Side-chain replacements in a minibinder for Legionella RNA 2',3'-cyclic phosphodiesterase

The target is an RNA 2',3'-cyclic phosphodiesterase from Legionella, or possibly one domain of it.

Target sequence: MKPMRVFFALAMPKSTQRLLAEILASAQRYIPAAEAHWVPKENLHITLQFIPEVHINDLPQLIENVRSSLTNLSSFYLELKGMEFFPTPTHPRIISLAVGPSDCLTQLSAAIGQGIKASNYPVETRAFRGHLTLGRLRRVHQSFSLEQIKIPLIPRIWIDVIHLFESRSGKEHSNYIPLAHLELNKN

Its site includes a helical stretch (Ile56, Asn57, Leu59, Pro60, Gln61, Ile63, Glu64, Arg67), strand residues (Glu166, Arg168, Ile177, Pro178, Leu179), and Met1 and Met4 in a loop.

Starting binder, 65 residues: IRLIGDTDLPHVKKLVSKFPDAEAVEAKKTPKRINVQIDMKDGDIWLFLLRLDGSEAVDPVLVPN

Computed backbone of the complex, before any changes:
Amino acid sequence: MKPMRVFFALAMPKSTQRLLAEILASAQRYIPAAEAHWVPKENLHITLQFIPEVHINDLPQLIENVRSSLTNLSSFYLELKGMEFFPTPTHPRIISLAVGPSDCLTQLSAAIGQGIKASNYPVETRAFRGHLTLGRLRRVHQSFSLEQIKIPLIPRIWIDVIHLFESRSGKEHSNYIPLAHLELNKN
Amino acid sequence: IRLIGDTDLPHVKKLVSKFPDAEAVEAKKTPKRINVQIDMKDGDIWLFLLRLDGSEAVDPVLVPN
């Protein structure tokens, strides 16, 4: 029985996916296909915590521990911001949207991390920096800027639920299998 | 049906009886909980965490094929 790759994330509503598809289409018209491998709109998400190897029998307790750690966290409005090279413009790996509010997202990631630790799994020690991956860069040298890509107005998104996904390898893209959803408190 | 571990426990037998299409069951009793994995013929996997009295300690998890 092989271990599972899982992650806790904010999923995008369908209305937001349609707007993000407009950004992807605009980027693909401007950026040659040799430069980037783009994420399909249905796979767009914001990762909050990742566990590279979970034993399947640990899943029920892991989910409950994380749910318990979320008990005191409130729902909030998510903001999708401008395109950026991530992690840095000088050493980019991906093209992403910046996301906020940073304090809400950091608190959420840390609370999920407490549930992961309570389940005897390690948590990333580097500071959390939320982002929404649009595509991965194929080349080391970049010959384009992101400023020419038009970003439509994206209304802020009410976040009241966190998802747990399994990441499985697919033919062209990863397949994300929903395992659970965990509710935040209503204000 | 393959049976591995603590599958003779009454609460495990009762749970497994609800899954006629199970092809394998693995169970492990700990001091506080009973872990039960049920592998279905279609490749789905059900995961249960029971209290010692047989009640569900947490919601069960379905891992689809």

Each step alters the reference, meaning the best design so far, and is compared with it. Every structure and every effect on binding is a computed prediction, not a measurement.

1. Q: In the binder's third and fourth strands, Gln37 rests against target Met1 and Ile45 against target Ile56. Could you check whether Q37N with I45H gives the target a stronger predicted partner than the reference? A: No, a far weaker one, and the reference stays. No reliable bound structure emerges. Asn shortens the reach at 37 and His puts a polar ring beside a hydrophobic side chain, so either could be responsible.

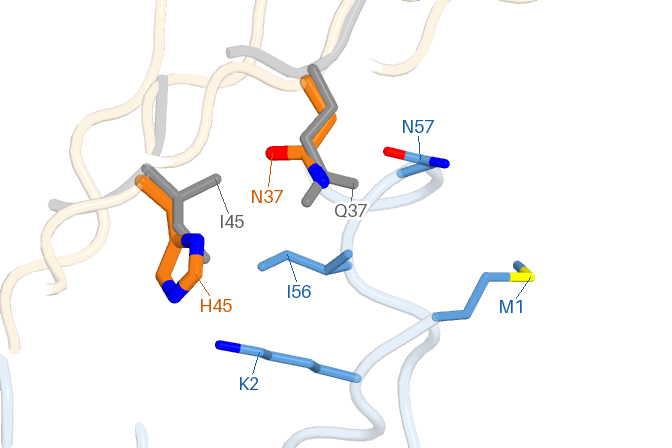
Q37N and I45H near target Met1, Ile56 and Asn57, with old side chains gray, new ones orange and target residues blue. Here and below, any dashes link polar atoms that lie close in one sampled model; the text counts only contacts that most of the models share.

2. Q: Binder Val61, in the fifth strand, lies against target Pro60 and Ile63. Would V61K disrupt predicted binding? A: Yes, severely, and Val stays. The variant cannot be placed with confidence, probably because Lys brings a charge into a nonpolar patch with little to offset the loss of surrounding water.

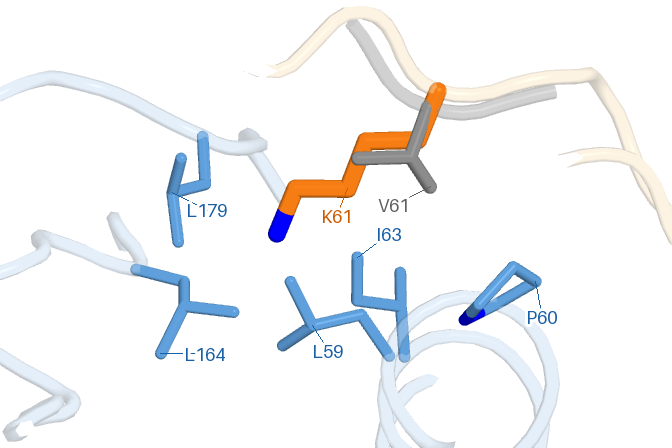
V61K laid onto the earlier design's pose, near target Leu59, Pro60, Ile63 and Leu179.

3. Q: Pro64, in the binder's terminal loop, touches target Ile177 and makes a backbone hydrogen bond to target Arg168. Is P64L predicted to strengthen or weaken binding? A: To weaken it greatly, so Pro remains. The modelled complex becomes uncertain. Leu may be too bulky for this spot, or may lead the loop into a less suitable shape.

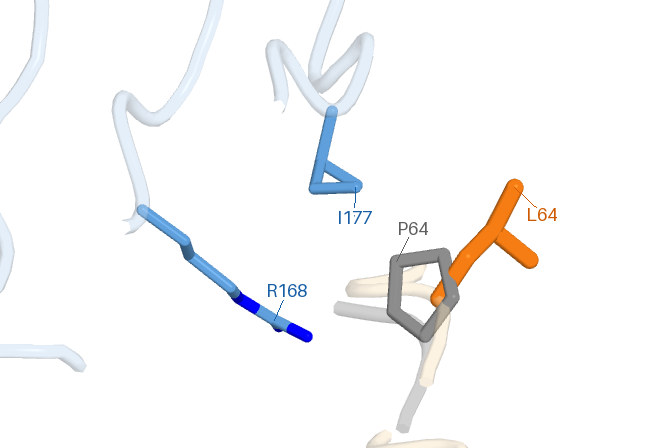
P64L beside target Arg168 and Ile177.

4. Q: The binder's last residue, Asn65, also hydrogen-bonds to target Arg168 through the backbone. Assess whether N65E damages predicted binding. A: It does; modelled binding suffers badly, and the replacement is dropped. No trustworthy pose remains. The contacts do not explain this, since Glu keeps the same backbone and might even be expected to attract Arg.

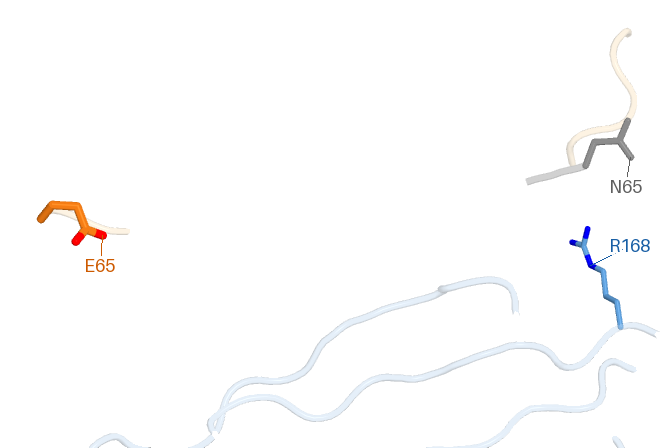
N65E laid onto the earlier design's pose, beside target Arg168.

5. Q: Binder Gln37 contacts target Met1. Should Q37E go into an affinity-maturation round? A: No; it seems to undermine predicted binding severely, leaving no dependable pose. Glu is nearly the same shape as Gln, so the likely cause is its negative charge or the loss of the amide's hydrogen-bond donor.

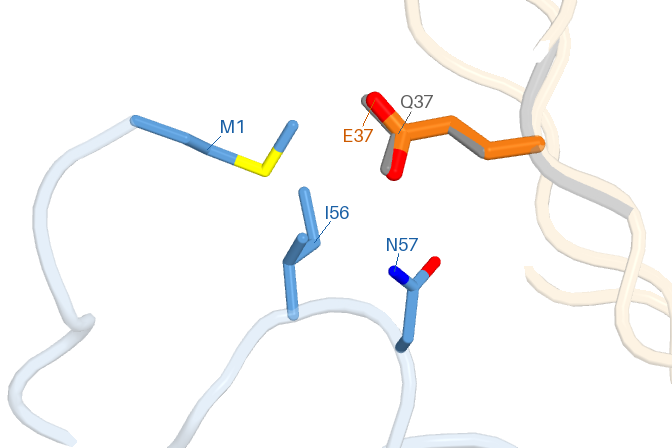
Q37E laid onto the earlier design's pose, near target Met1, Ile56 and Asn57.

6. Q: Binder Val63, in the fifth strand, sits against target Met4, Ile56 and Leu179. Does V63L give the target a stronger predicted partner? A: Yes, and it becomes the reference. Leu63 keeps Met4 and Ile56 and trades Leu179 for Leu59. Binder Val58 gains contact with target Ile63, while binder Asn65 loses its bond to Arg168. The longer side chain may seat this version of the binder better against the helix.

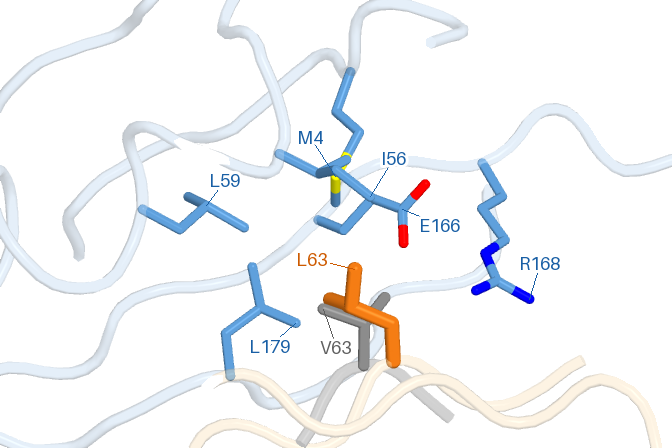
V63L among target Met4, Ile56, Leu59 and Leu179.

7. Q: In the binder's loops, Thr30 has no lasting target contact, while Val58 meets target Pro60, Ile63 and Glu64. Would T30S with V58F disrupt predicted binding? A: Yes, drastically, and neither is carried forward. There is no convincing pose. Crowding of the helix by the Phe ring is a plausible cause, although this step does not separate the replacements.

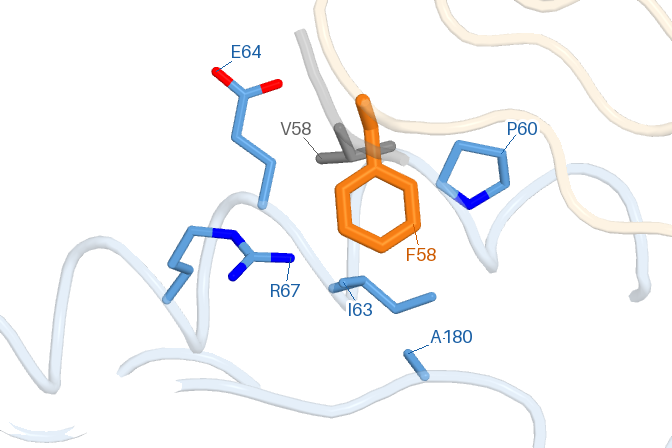
V58F near target Pro60, Ile63, Glu64 and Arg67.

8. Q: Binder Gln37 now only grazes target Met1, Ile56 and Asn57, and the binder's loop residue Glu56 makes no consistent contact. Is Q37R with E56L predicted to strengthen or weaken binding? A: To strengthen it, and both enter the reference. Arg37 hydrogen-bonds to target Asn57, as does binder Glu26. Binder Ile45 loses contact with target Ile56, and binder Leu56 finds no steady partner. A long hydrogen-bond donor plausibly suits 37, which would fit the poor showing of Glu. Removing the charge at 56 could also help, so the credit belongs to the pair.

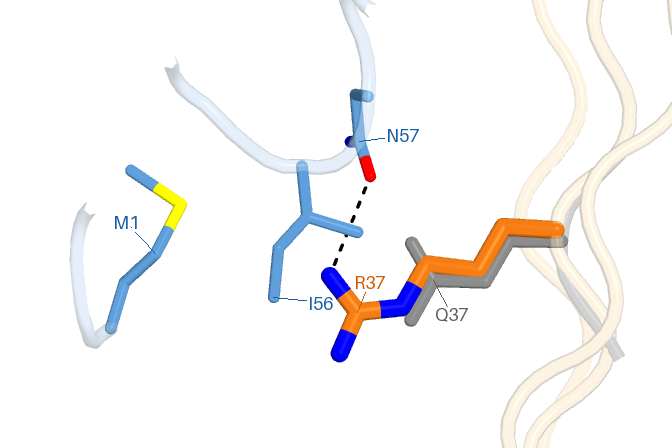
Q37R near target Met1, Ile56 and Asn57.

9. Q: Binder Leu63 contacts target Met4, Ile56 and Leu59. Assess whether L63V, a return to the starting residue, damages predicted binding. A: It doesn't; modelled binding improves, and this is the new reference. Val63 keeps Met4 and Ile56 but lets go of Leu59. Binder Ile45 regains target Ile56, and binder Asn65 recovers its backbone bond to Arg168. The order of Val and Leu has reversed since step 6, suggesting that the preferred size depends on the rest of the binder, which now carries Arg37 and Leu56.

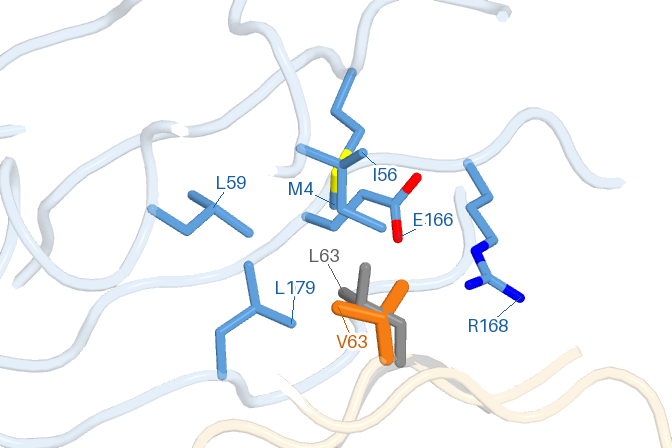
L63V among target Met4, Ile56, Leu59 and Arg168.

10. Q: Binder Ile45 touches target Ile56, while binder Pro64 touches target Ile177 and bonds to Arg168 through the backbone. Should I45V with P64T go into an affinity-maturation round? A: That is optional; predicted binding seems unaffected, and the reference stays. Val45 still reaches Ile56, and Thr64 keeps the backbone bond while giving up Ile177. Proline thus appears dispensable here, and the trouble with Leu in step 3 may have been its size.

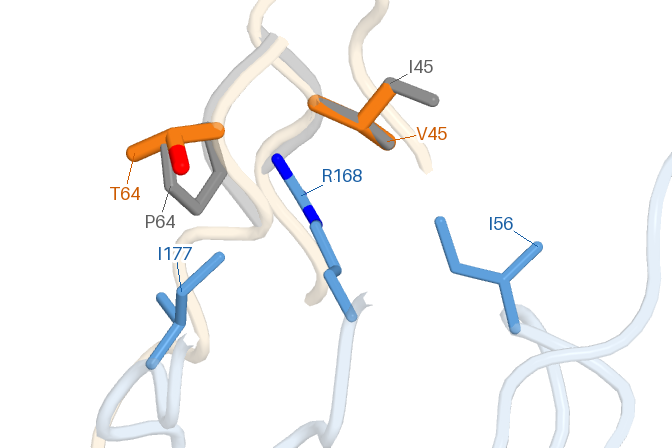
I45V and P64T with target Ile56, Arg168 and Ile177.

11. Q: Binder Leu47, in the fourth strand, nestles against target Ile56, Leu59 and Pro60, and the binder's loop residue Ala57 brushes target Glu64 and Arg67. Does L47G with A57E make a stronger predicted partner? A: No, a much weaker one, with no reliable pose, and both are discarded. Gly removes a central hydrophobic side chain and may loosen the strand, while the new Glu could repel target Glu64. Their effects cannot be separated.

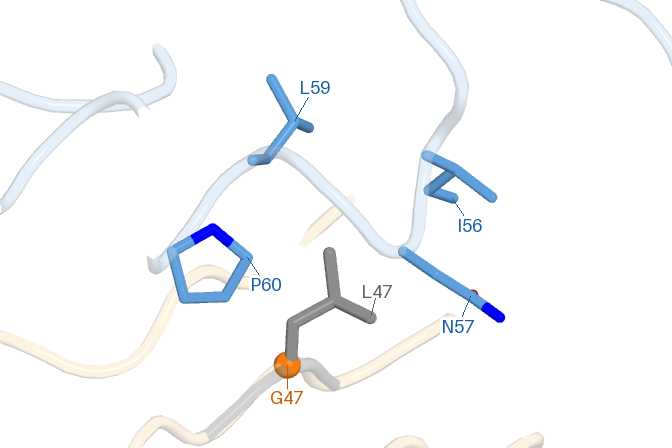
L47G laid onto the earlier design's pose, near target Ile56, Leu59 and Pro60.

12. Q: Binder Val61 now makes only glancing contact with target Ile63 and Leu179. Would V61L disrupt predicted binding? A: No, modelled binding looks undisturbed, and the reference keeps Val. Leu61 settles against target Leu59 and Ile63, but binder Val58 loses its contact with Ile63. The gain and loss may cancel, and the position appears to accept either aliphatic side chain.

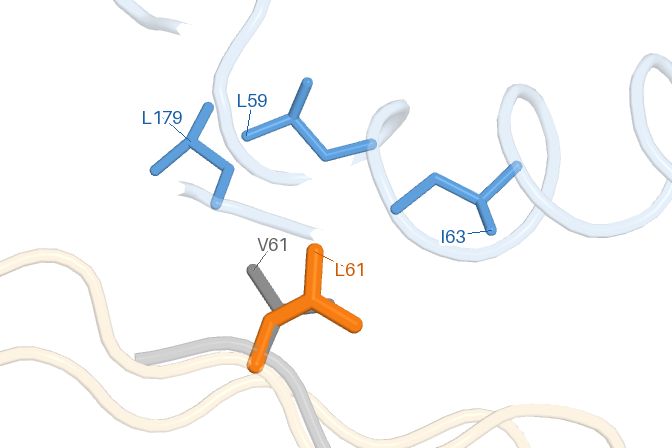
V61L near target Leu59, Ile63 and Leu179.

13. Q: Binder Leu47 lies against target Ile56, Leu59 and Pro60. Is L47Y predicted to strengthen or weaken binding? A: To weaken it sharply, so Leu stays. The variant has no well-defined position on the target. A rigid ring with a polar hydroxyl probably fits poorly into the nonpolar space that Leu fills.

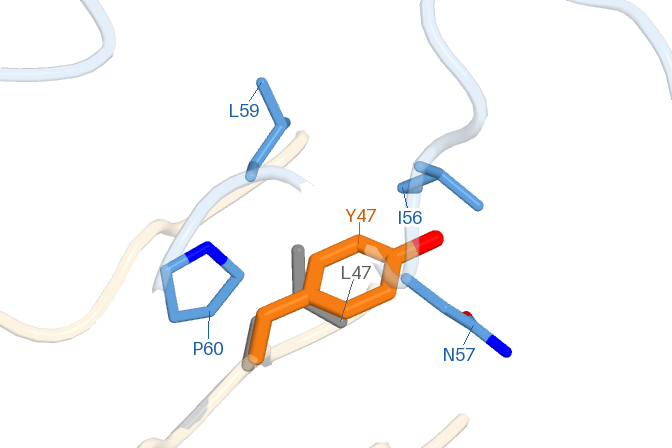
L47Y laid onto the earlier design's pose, near target Ile56, Leu59 and Pro60.

14. Q: Starting again from binder Leu47 against target Ile56, Leu59 and Pro60, assess whether L47V damages predicted binding. A: It does; modelled binding suffers, though less than with Tyr, and Leu is retained. Val47 touches Ile56, Asn57 and Pro60 but misses Leu59. Binder Val61 gains contact with target Leu59, Pro60 and Ile63. However, binder Arg33 loses its salt bridge to target Glu64, binder Arg37 its bond to Asn57, and binder Leu49 its contact with Pro60. The shorter side chain seems to shift the binder, implying that Leu sets the spacing for its neighbours.

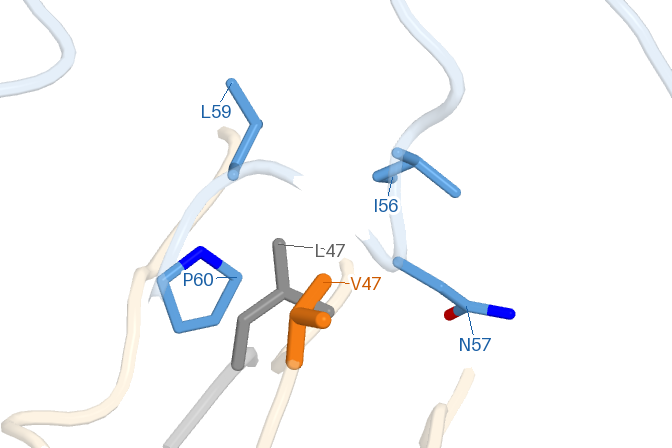
L47V among target Ile56, Asn57, Leu59 and Pro60.

15. Q: Binder Val61 lightly touches target Ile63 and Leu179. Should V61D go into an affinity-maturation round? A: No; it seems to undermine predicted binding heavily, and no credible pose is found. With Lys and Asp both disfavored and Leu tolerated, the likely problem is charge of either sign beside this hydrophobic surface.

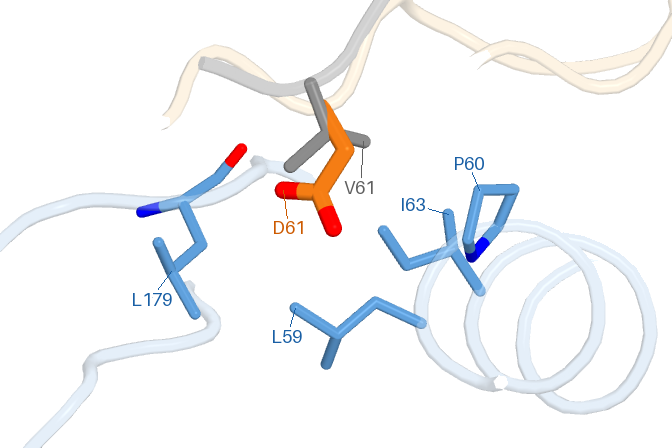
V61D laid onto the earlier design's pose, near target Leu59, Pro60, Ile63 and Leu179.

16. Q: Neither binder Ile4, in the first strand, nor binder Thr30, in a loop, stays in contact with the target. Could you check whether I4T with T30S gives a stronger predicted partner? A: Yes, a stronger one, and both join the reference. Neither new residue makes a steady target contact, so the contacts do not explain the gain; an effect on the binder's own fold is possible. Since Ser30 is accommodated here, Phe58 becomes the likelier cause of the loss in step 7.

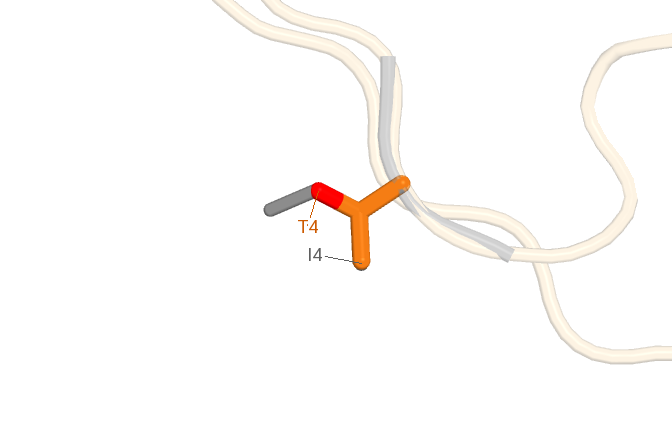
I4T, with no target residue close enough to be drawn.

The design from step 16 is the best overall. It carries I4T, T30S, Q37R and E56L, has a confidently modelled interface, and is predicted to bind far better than the starting design.

Final sequence: IRLTGDTDLPHVKKLVSKFPDAEAVEAKKSPKRINVRIDMKDGDIWLFLLRLDGSLAVDPVLVPN

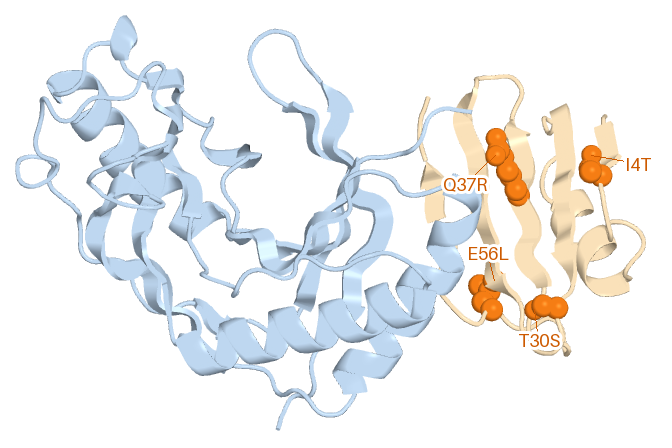
The final complex, with the target pale blue, the binder pale orange and the side chains that differ from the start as orange spheres.

For this target, the predictions favor an aliphatic binder surface over target Met4, Ile56, Leu59, Pro60 and Ile63. Binder position 47 is central and prefers Leu to both Val and Tyr. Around it, the binder does well with Ile or Val at 45, Leu at 49, Val at 58, and Val or Leu at 61. At 63, the choice between Val and Leu depends on the other replacements, with Val favored in the later design.

Polar contacts border this core in the final model. Binder Arg37 and Glu26 hydrogen-bond to target Asn57, and binder Arg33 pairs with target Glu64. Backbone hydrogen bonds link binder Ala57 to target Arg67, and binder Pro64 and Asn65 to target Arg168, with Thr also tolerated at 64.

The predictions argue against charge at binder position 61, Glu at 37 or 65, and Leu at 64. Phe at 58, Gly at 47, Glu at 57, His at 45 and Asn at 37 also warrant caution, although each appears only as part of a pair.